The target is the endoribonuclease HigB, the RNA-cleaving toxin of a bacterial toxin-antitoxin system. Its binding site combines helical surface with neighboring loops, and the binder is a 119-residue nanobody.

Target sequence: MIKSFRHKGLKRFYSSGSTAGIQVDHAKKLRMQLAALDTAISVEDMDIPGFRLHPLKGKDKGRWSIWVNGNWRMTFEFRDGNAYILDYEDYH

Starting nanobody sequence: QVQLAETGGGLVQPGGARTLSCAASESISSFQLMGWYRQAPGKPRELVAEITSSGGKFYGDSLKGRFTISRDNAANTVNLQMNNLAPEDTALYYCNAIRIKGNQLYEYWGQGTQVTVSS

This is the structural model for those sequences.
């Protein structure tokens, strides 16, 4: 289950469907990724073609990244079947 | 083969209401995302509403407040309640479902049901 967000626009999108805080052309991919995170039992359940799941390193060790589009990523912590501190980031 | 069947379309007067229902040939609990899209003639297909297996809901930006999506696991349907219908809501309405199984993503579409709002 998704438990918490860092990114306010992504939280608003998940909670209400508002696209005001996200890029509109990412909306379908983000809905699919959020739906997958909601049902994931382990982080490996997010290893879906086109998501490019990988662990982050350095100061972000313990977090995971999935690819949204272009340089944009969704990042999160995953433990005990739950996703925490979801963020939505432009990795330029 | 997953089959999605839409019902509830038809002719309706402006200001009227209608409920669309999408029945699936398999348990709807097996889909991570189900919802409704619509396409009016000469326009692109657009999101109307989607619902996750956990009950999270998304609506098209211009449609919130008038349309409500719900999941009925006992009836095995996903329903769209449409209120205060206007001629601009005239479209072919499609059921859509996303299944994630074996780390693969599958997408399914129904054949659509026509909703026509007269004059």
């Amino acid at each position: 289950m998704i438990k918490s967000f860092r990114h306010k626009g992504l939280k608003r999108f998940y909670s209400s469907g508002s696209t005001a805080g996200i890029q509109v052309d990412h909306a379908k991919k983000l809905r699919m990724q959020l739906a997958a995170l909601d049902t994931a039992i382990s982080v490996e359940d997010m290893d879906i073609p086109g998501f490019r799941l990988h662990p982050l390193k350095g100061k972000d060790k313990g977090r995971w990244s999935i690819w949204v589009n272009g340089n944009w990523r969704m990042t999160f912590e995953f433990r005990d079947g739950n996703a925490y501190i979801l963020d939505y980031e432009d990795y330029h | 083969q997953v089959q999605l069947a839409e019902t509830g379309g038809g002719l309706v007067q402006p200001g009227g209401a209608r409920t669309l229902s999408c029945a699936a040939s398999e348990s709807i609990s097996s889909f991570q995302l189900m919802g409704w899209y619509r396409q009016a003639p000469g326009k692109p297909r657009e999101l109307v509403a989607e619902i996750t297996s956990s009950g999270g809901k998304f609506y098209g930006d211009s449609l919130k407040g008038r349309f409500t999506i719900s999941r009925d696991n006992a009836a095995n349907t996903v329903n769209l309640q449409m209120n205060n219908l206007a001629p601009e809501d005239t479209a072919l309405y499609y059921c859509n479902a996303i299944r994630i199984k074996g780390n693969q993503l599958y997408e399914y579409w129904g054949q659509g049901t026509q909703v026509t709002v007269s004059s």

Residues are numbered sequentially along each chain, not by an antibody scheme. The site centers on a helical stretch of the target from Lys28 to Thr39, flanked by the segment from Tyr14 to Thr19 and by a partly acidic, partly hydrophobic stretch from Glu44 to Phe51. All structures and binding outcomes described here are computed, not measured. Each variant is built on and compared with the incumbent, the best design up to that point.

## Variant 1: position 50

Glycine in place of Glu50, in CDR2, is predicted to stabilize the complex greatly. The glutamate forms a salt bridge with target Arg31, whereas glycine makes no steady contact. Binder Ser54 also loses its hydrogen bond to target Asp38. In exchange, binder Phe58 packs against target Ser16, Tyr59 forms a backbone-to-backbone hydrogen bond with that serine, and Ile98 meets target Met32. Removing the side chain may let CDR2 settle into a fit worth more than the salt bridge. This variant becomes the incumbent.

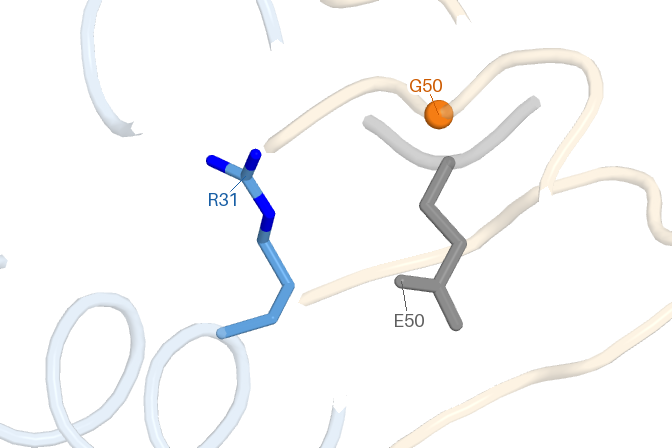
Glycine in place of Glu50 near target Arg31, with the old side chain in gray, the new residue in orange and the target in blue. Throughout, dashed lines are the polar contacts of just the one model drawn; some don't hold up in repeat predictions, and the text doesn't count them.

## Variant 2: position 56

Valine in place of Gly56, in CDR2, is expected to reduce affinity sharply. Neither residue touches the target steadily here, but binder Phe58 and Tyr59 both lose target Ser16. The effect appears indirect, perhaps because the branched side chain alters how the loop sits in this background. Gly56 stays.

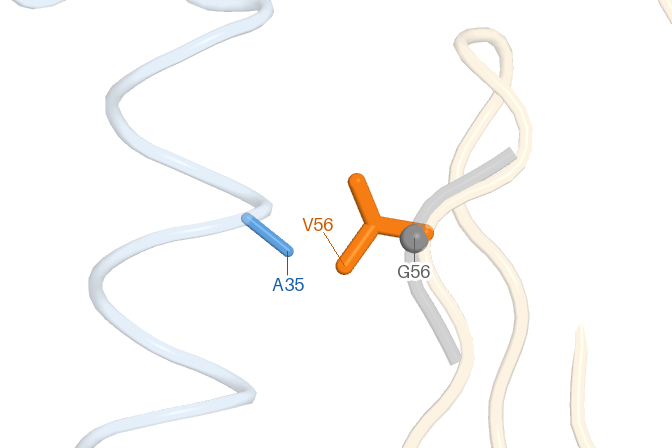
Valine in place of Gly56 with target Ala35, the old binder laid onto the new pose.

## Variant 3: positions 54 and 98

Arginine in place of Ser54 (CDR2), with leucine in place of Ile98 (CDR3), is predicted to destabilize the complex strongly. The serine only grazes target Asp38, while the arginine hydrogen-bonds to its backbone and packs against target Met1 and Thr39. Leucine keeps the contact with target Met32. However, the binder shifts and loses its hold on target Ser16 and the Glu44 backbone. Neither mutation can be blamed individually, and the pair is dropped.

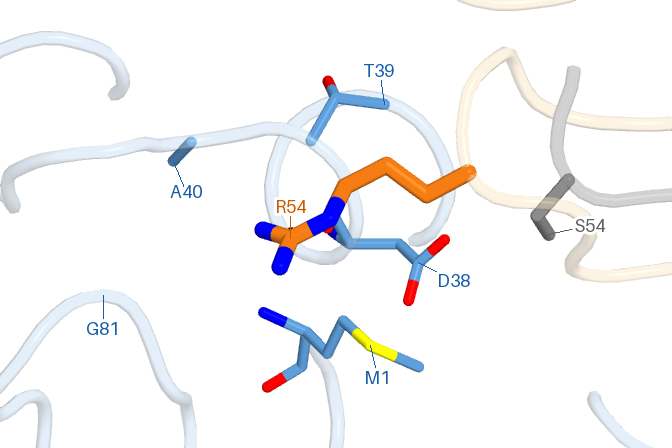
Arginine in place of Ser54, with target Met1, Asp38 and Thr39.

## Variant 4: positions 100 and 105

With methionine in place of Ile100 and phenylalanine in place of Leu105, both in CDR3, predicted affinity falls steeply. Residue 100 adds target Ala35 to its contact with Ala36, and residue 105 extends from target Met32 to Ile48 and Phe51. These hydrophobic pairings look suitable, yet the hydrogen bonds to target Ser16 and Glu44 disappear. Local packing may come at the expense of the overall fit. The incumbent stands.

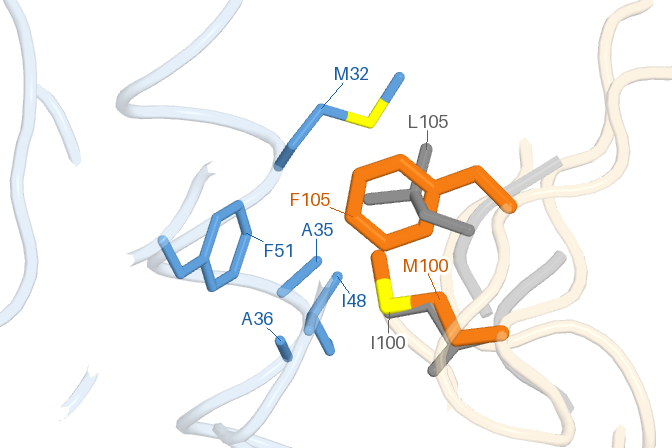
Methionine in place of Ile100 and phenylalanine in place of Leu105, with target Met32, Ala35, Ala36, Ile48 and Phe51.

## Variant 5: positions 33 and 105

Isoleucine in place of Leu33 (CDR1) and tyrosine in place of Leu105 are together expected to reduce affinity. Both keep their predecessors' partners: target Arg31 and Ala35 for residue 33, and Met32 for residue 105. The binder nevertheless moves, giving up the bonds to target Ser16 and Glu44, which suggests that shape matters even when partners are unchanged. Neither mutation is kept.

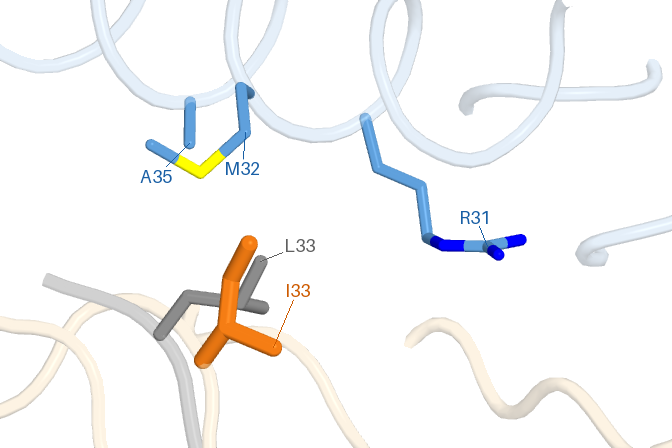
Isoleucine in place of Leu33, with target Arg31, Met32 and Ala35.

## Variant 6: positions 32 and 105

A large predicted destabilization follows from threonine in place of Gln32 (CDR1) and valine in place of Leu105. The original residues rest on target Thr39 and Met32, respectively. Their shorter replacements might fail to reach, but the variant yields no reliable binding geometry in which to check this. It is set aside.

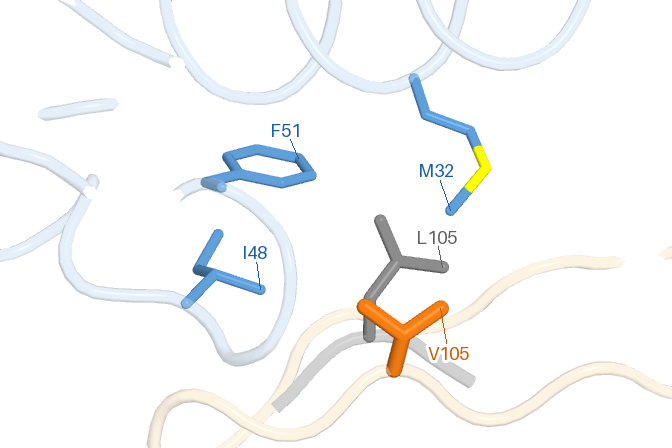
Valine in place of Leu105, with target Met32, Ile48 and Phe51.

## Variant 7: positions 103 and 107

Isoleucine in place of Asn103 and glutamine in place of Glu107, both in CDR3, are expected to reduce affinity severely. In the incumbent, Asn103 hydrogen-bonds to the backbone of target Glu44, Asp45 and Asp47, and Glu107 forms a salt bridge with target Lys28. An isoleucine side chain cannot hydrogen-bond and glutamine has no charge, so both anchors are plausibly weakened. The binder's placement becomes too uncertain to confirm this, and the incumbent remains.

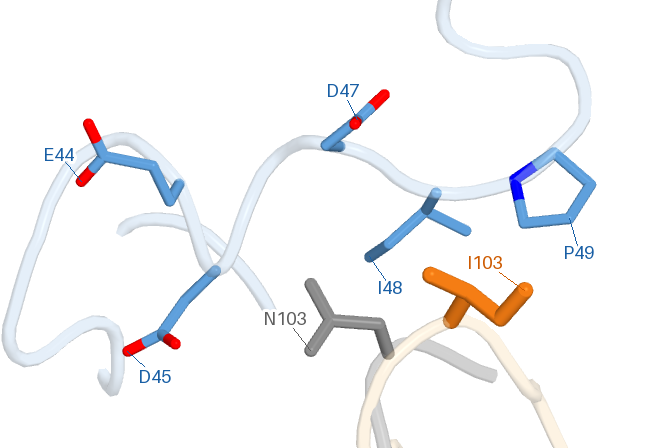
Isoleucine in place of Asn103, with target Glu44, Asp45 and Asp47.

## Variant 8: positions 103 and 104

Arginine in place of Asn103, combined with leucine in place of Gln104, is predicted to destabilize the complex substantially. The arginine lies against target Asp47 without the asparagine's backbone hydrogen bonds, and the leucine largely loses the glutamine's contact with target Pro49. The target Ser16 contacts also go. A positive charge near acidic residues is evidently not enough in this combination, which is discarded.

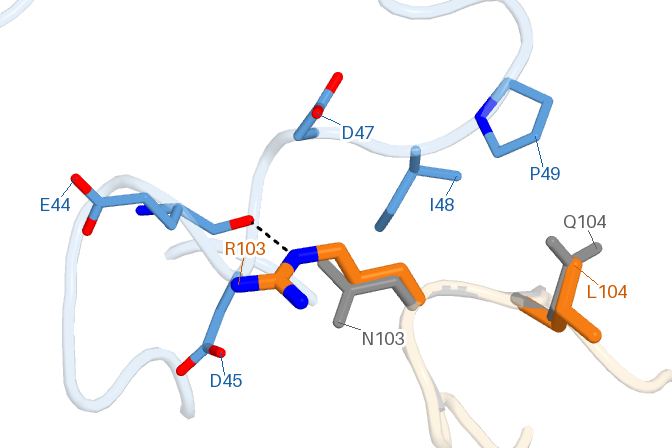
Arginine in place of Asn103 and leucine in place of Gln104, with target Glu44, Asp45, Asp47 and Pro49.

## Variant 9: position 32

Asparagine in place of Gln32 brings a large drop in expected affinity. Packing against target Thr39 becomes a hydrogen bond, and binder Tyr37 and Thr52 gain bonds to target Arg31 and Asp38. The bonds to target Ser16 and Glu44 are lost, however. The shorter amide may draw the binder toward the helix at the cost of both flanks. Gln32 is retained.

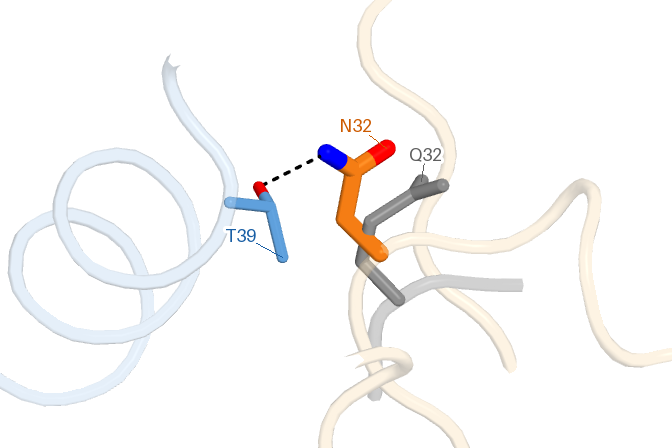
Asparagine in place of Gln32, with target Thr39.

## Variant 10: positions 58 and 59

Leucine in place of Phe58 and serine in place of Tyr59, both in CDR2, are predicted to destabilize the complex markedly. Residue 58 keeps target Arg31 but trades Ser16 for Tyr14, and residue 59 loses its backbone bond to Ser16. Serine has the same backbone groups as tyrosine, so the aromatic side chains probably help position this strand. Both aromatics stay.

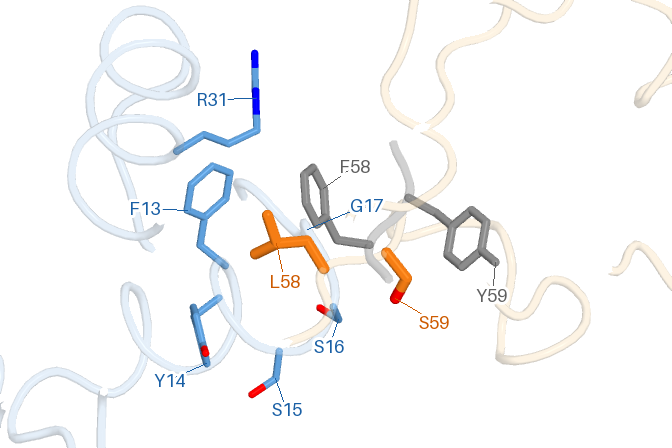
Leucine in place of Phe58 and serine in place of Tyr59, with target Tyr14, Ser16, Gly17 and Arg31.

## Variant 11: positions 32 and 100

Glycine in place of Gln32, with leucine in place of Ile100, is expected to reduce affinity. Glycine scarcely reaches target Thr39, while leucine spreads from target Ala36 onto Thr39, Ala40 and Ile48. The CDR2 backbone pairing changes too: binder Lys57 bonds to target Tyr14, and Tyr59 releases Ser16. The broader packing apparently does not offset the losses, and the incumbent holds.

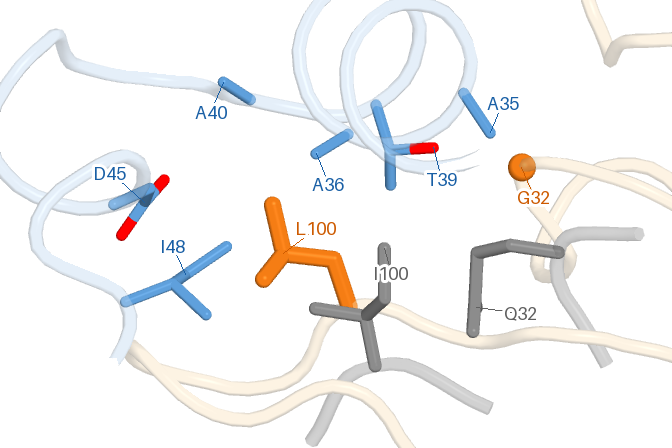
Glycine in place of Gln32 and leucine in place of Ile100, with target Ala36, Thr39, Ala40 and Ile48.

## Variant 12: positions 53 and 107

With isoleucine in place of Ser53 (CDR2) and glycine in place of Glu107, the complex is predicted to be much less stable. Ser53 only brushes target Thr39, whereas Glu107 pairs with target Lys28 and packs against Met32. Losing that charge is a plausible cause, but no dependable bound structure emerges, and the isoleucine may contribute. Neither mutation is adopted.

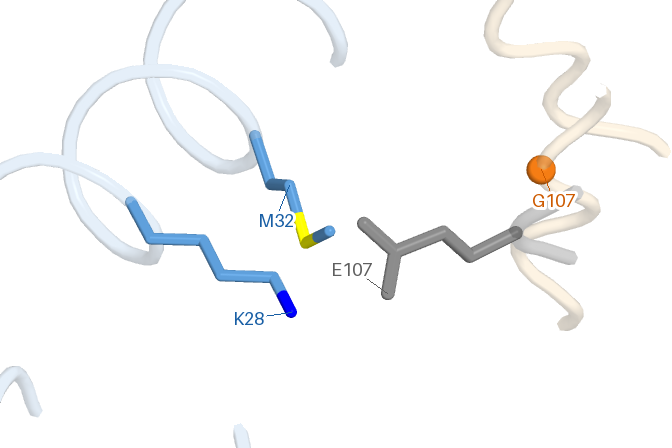
Glycine in place of Glu107, with target Lys28 and Met32.

## Variant 13: positions 54 and 103

Arginine in place of Ser54 and arginine in place of Asn103 are together expected to enhance affinity. Arg54 turns a marginal contact with target Asp38 into a salt bridge and packs against Met1. Arg103 keeps a hydrogen bond to the target Glu44 backbone and lies along Glu44 and Asp47. Long, positive side chains suit these acidic patches, and the target Ser16 contacts survive. Each arginine appeared earlier in an unfavorable pair, so the accompanying mutation seems to matter. This variant becomes the incumbent.

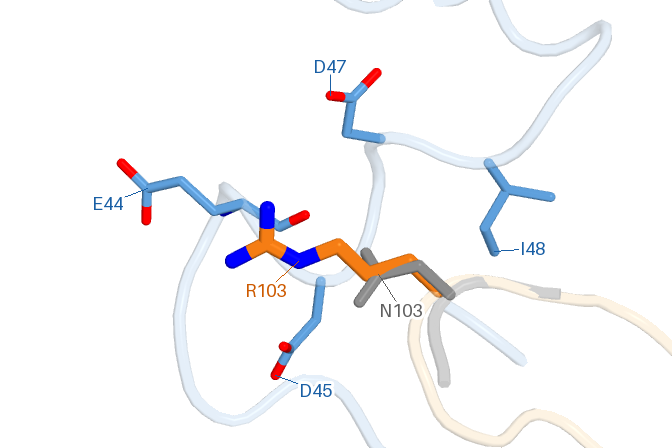
Arginine in place of Asn103, with target Glu44, Asp45 and Asp47.

## Variant 14: positions 32 and 54

Arginine in place of Gln32, with serine in place of Arg54, is predicted to destabilize the complex considerably. Arg32 adds hydrogen bonds to target Thr39 and the Ala36 backbone, but Ser54 gives up the Asp38 salt bridge and the Met1 contact. The binder repositions and leaves target Ser16. Either mutation could be responsible, and the incumbent keeps Gln32 and Arg54.

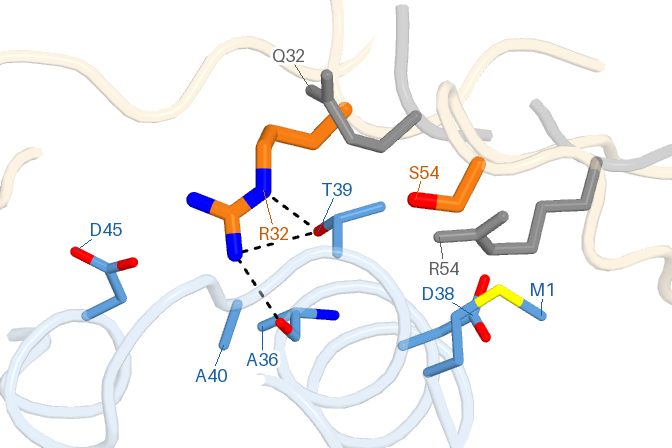
Arginine in place of Gln32 and serine in place of Arg54, with target Met1, Ala36, Asp38 and Thr39.

## Variant 15: position 107

Glutamine in place of Glu107 is expected to reduce affinity greatly. The salt bridge with target Lys28 disappears, leaving only a faint contact with Met32, and binder Phe58 slips off target Ser16. Because the two side chains are similar in size, this single mutation points to the negative charge as the useful feature, consistent with both earlier variants that remove it. Glu107 stays.

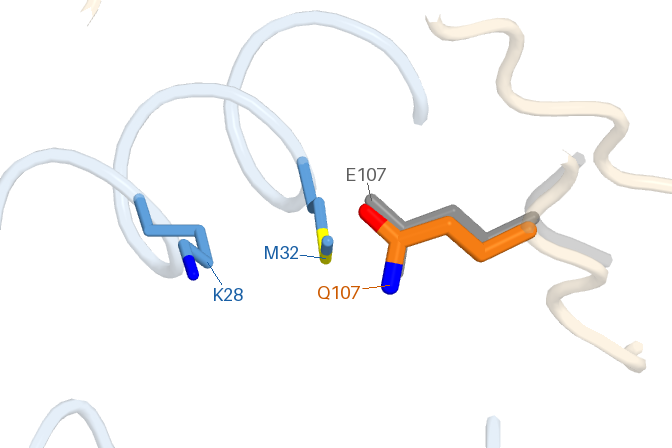
Glutamine in place of Glu107, with target Lys28 and Met32.

## Variant 16: position 58

Tryptophan in place of Phe58 causes a large predicted loss of stability. The indole keeps target Arg31, reaches Tyr14 and Leu34, and hydrogen-bonds to the Phe13 backbone. It no longer touches target Ser16, however, and binder Tyr59 loses its bond there. The larger ring probably displaces the strand, so Phe58 is retained.

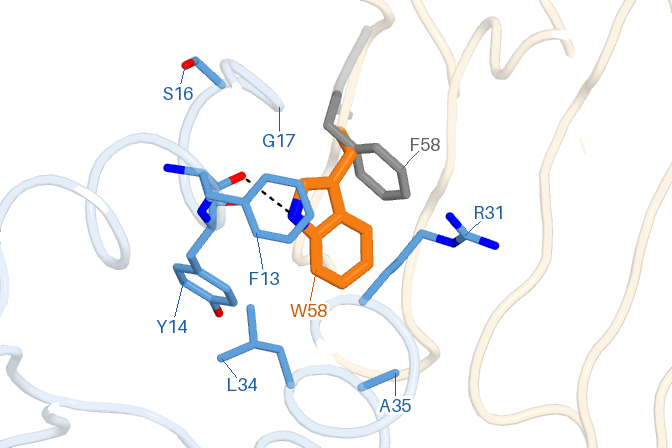
Tryptophan in place of Phe58, with target Phe13, Tyr14, Ser16, Arg31 and Leu34.

## Variant 17: positions 33 and 59

Threonine in place of Leu33 and proline in place of Tyr59 are predicted to destabilize the complex heavily. The smaller threonine loses the leucine's packing against target Arg31 and Ala35. Proline lacks a backbone amide hydrogen, which may explain why the bond to target Ser16 disappears. The binder shifts, and framework Asp61 loses its bond to the target Thr19 backbone. The pair is rejected.

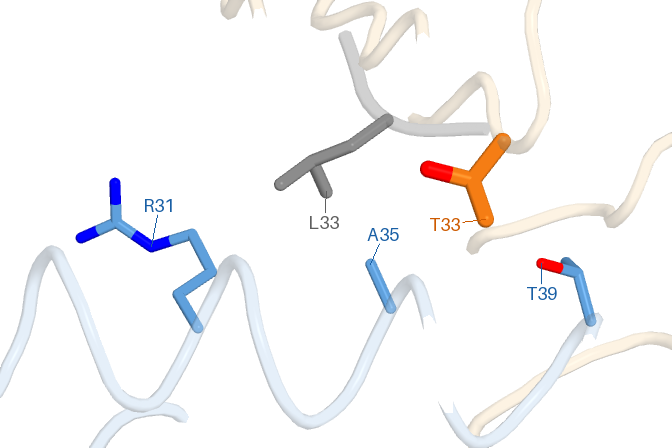
Threonine in place of Leu33, with target Arg31, Ala35 and Thr39.

## Variant 18: positions 56 and 105

Valine in place of Gly56, with isoleucine in place of Leu105, is expected to enhance affinity. Val56 packs against target Tyr14 and Ser15, where glycine has no steady contact. Ile105 extends from target Met32 to the hydrophobic Ile48 and Phe51. Phenylalanine reached the same residues in variant 4, but here the target Ser16 and Glu44 bonds persist. Since valine was unfavorable alone, its fit may depend on Ile105 or the arginines. This variant becomes the incumbent.

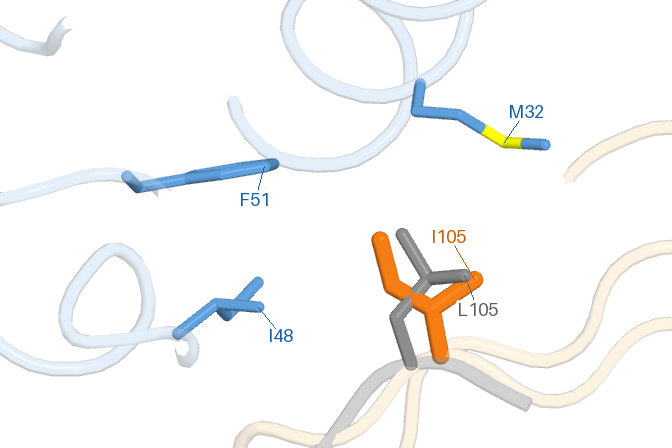
Isoleucine in place of Leu105, with target Met32, Ile48 and Phe51.

## Variant 19: positions 103 and 104

Lysine in place of Arg103 and tryptophan in place of Gln104 are predicted to destabilize the complex. Lysine keeps the charge and the contact with target Asp47 but loses Glu44, including its backbone bond. Tryptophan, like glutamine, rests on target Pro49, while binder Ile98 leaves target Met32. Charge alone may not replace arginine's hydrogen bonding, although the tryptophan could also contribute. The incumbent is unchanged.

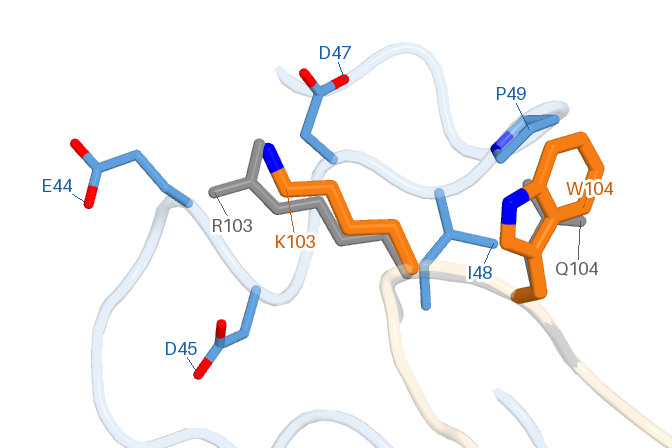
Lysine in place of Arg103 and tryptophan in place of Gln104, with target Glu44, Asp47 and Pro49.

## Final design and target preferences

The best design is variant 18, which carries Gly50, Arg54, Val56, Arg103 and Ile105. It is predicted to bind far more strongly than the starting nanobody, with a confidently modelled interface.

Final nanobody sequence: QVQLAETGGGLVQPGGARTLSCAASESISSFQLMGWYRQAPGKPRELVAGITSRGVKFYGDSLKGRFTISRDNAANTVNLQMNNLAPEDTALYYCNAIRIKGRQIYEYWGQGTQVTVSS

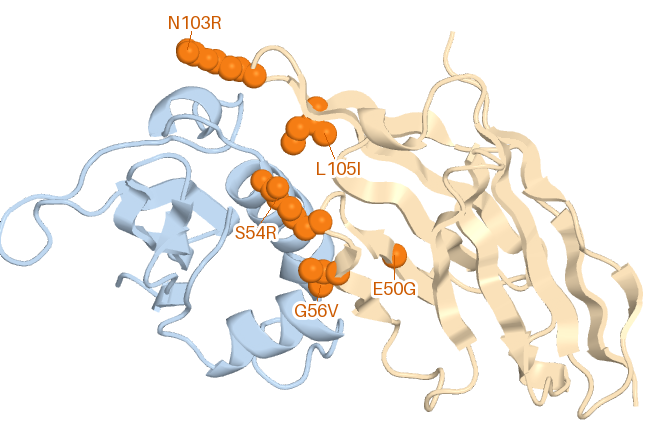
The final complex, with the target in pale blue, the binder in pale orange and the side chains that differ from the start as orange spheres.

The predictions favor a binder that covers the central helix while holding both flanks. On one flank, binder Phe58 and the Tyr59 backbone engage target Ser16, an arrangement that appears once glycine replaces Glu50. Val56 and Asp61 add contacts with target Tyr14, Ser15 and Thr19. On the other flank, binder residue 103 needs a side chain that can hydrogen-bond to the target Glu44 backbone, with arginine favored alongside Arg54 near target Asp38. Binder Gln104 rests on target Pro49.

Along the helix, a negative charge at binder position 107 pairs with target Lys28, and Gln32 meets target Thr39. Medium-sized aliphatic side chains at binder positions 33, 98, 100 and 105 cover target Arg31, Met32, Ala35 and Ala36, with Ile105 also reaching Ile48 and Phe51.

The predictions argue against neutralizing Glu107, shortening Gln32 to asparagine or enlarging Phe58 to tryptophan. More broadly, they disfavor extra local contacts gained at the cost of the target Ser16 pairing, a loss that recurs among the weaker variants. The mutations at positions 54, 56 and 103 are favored only in particular combinations, so each is best judged together with the rest of the interface.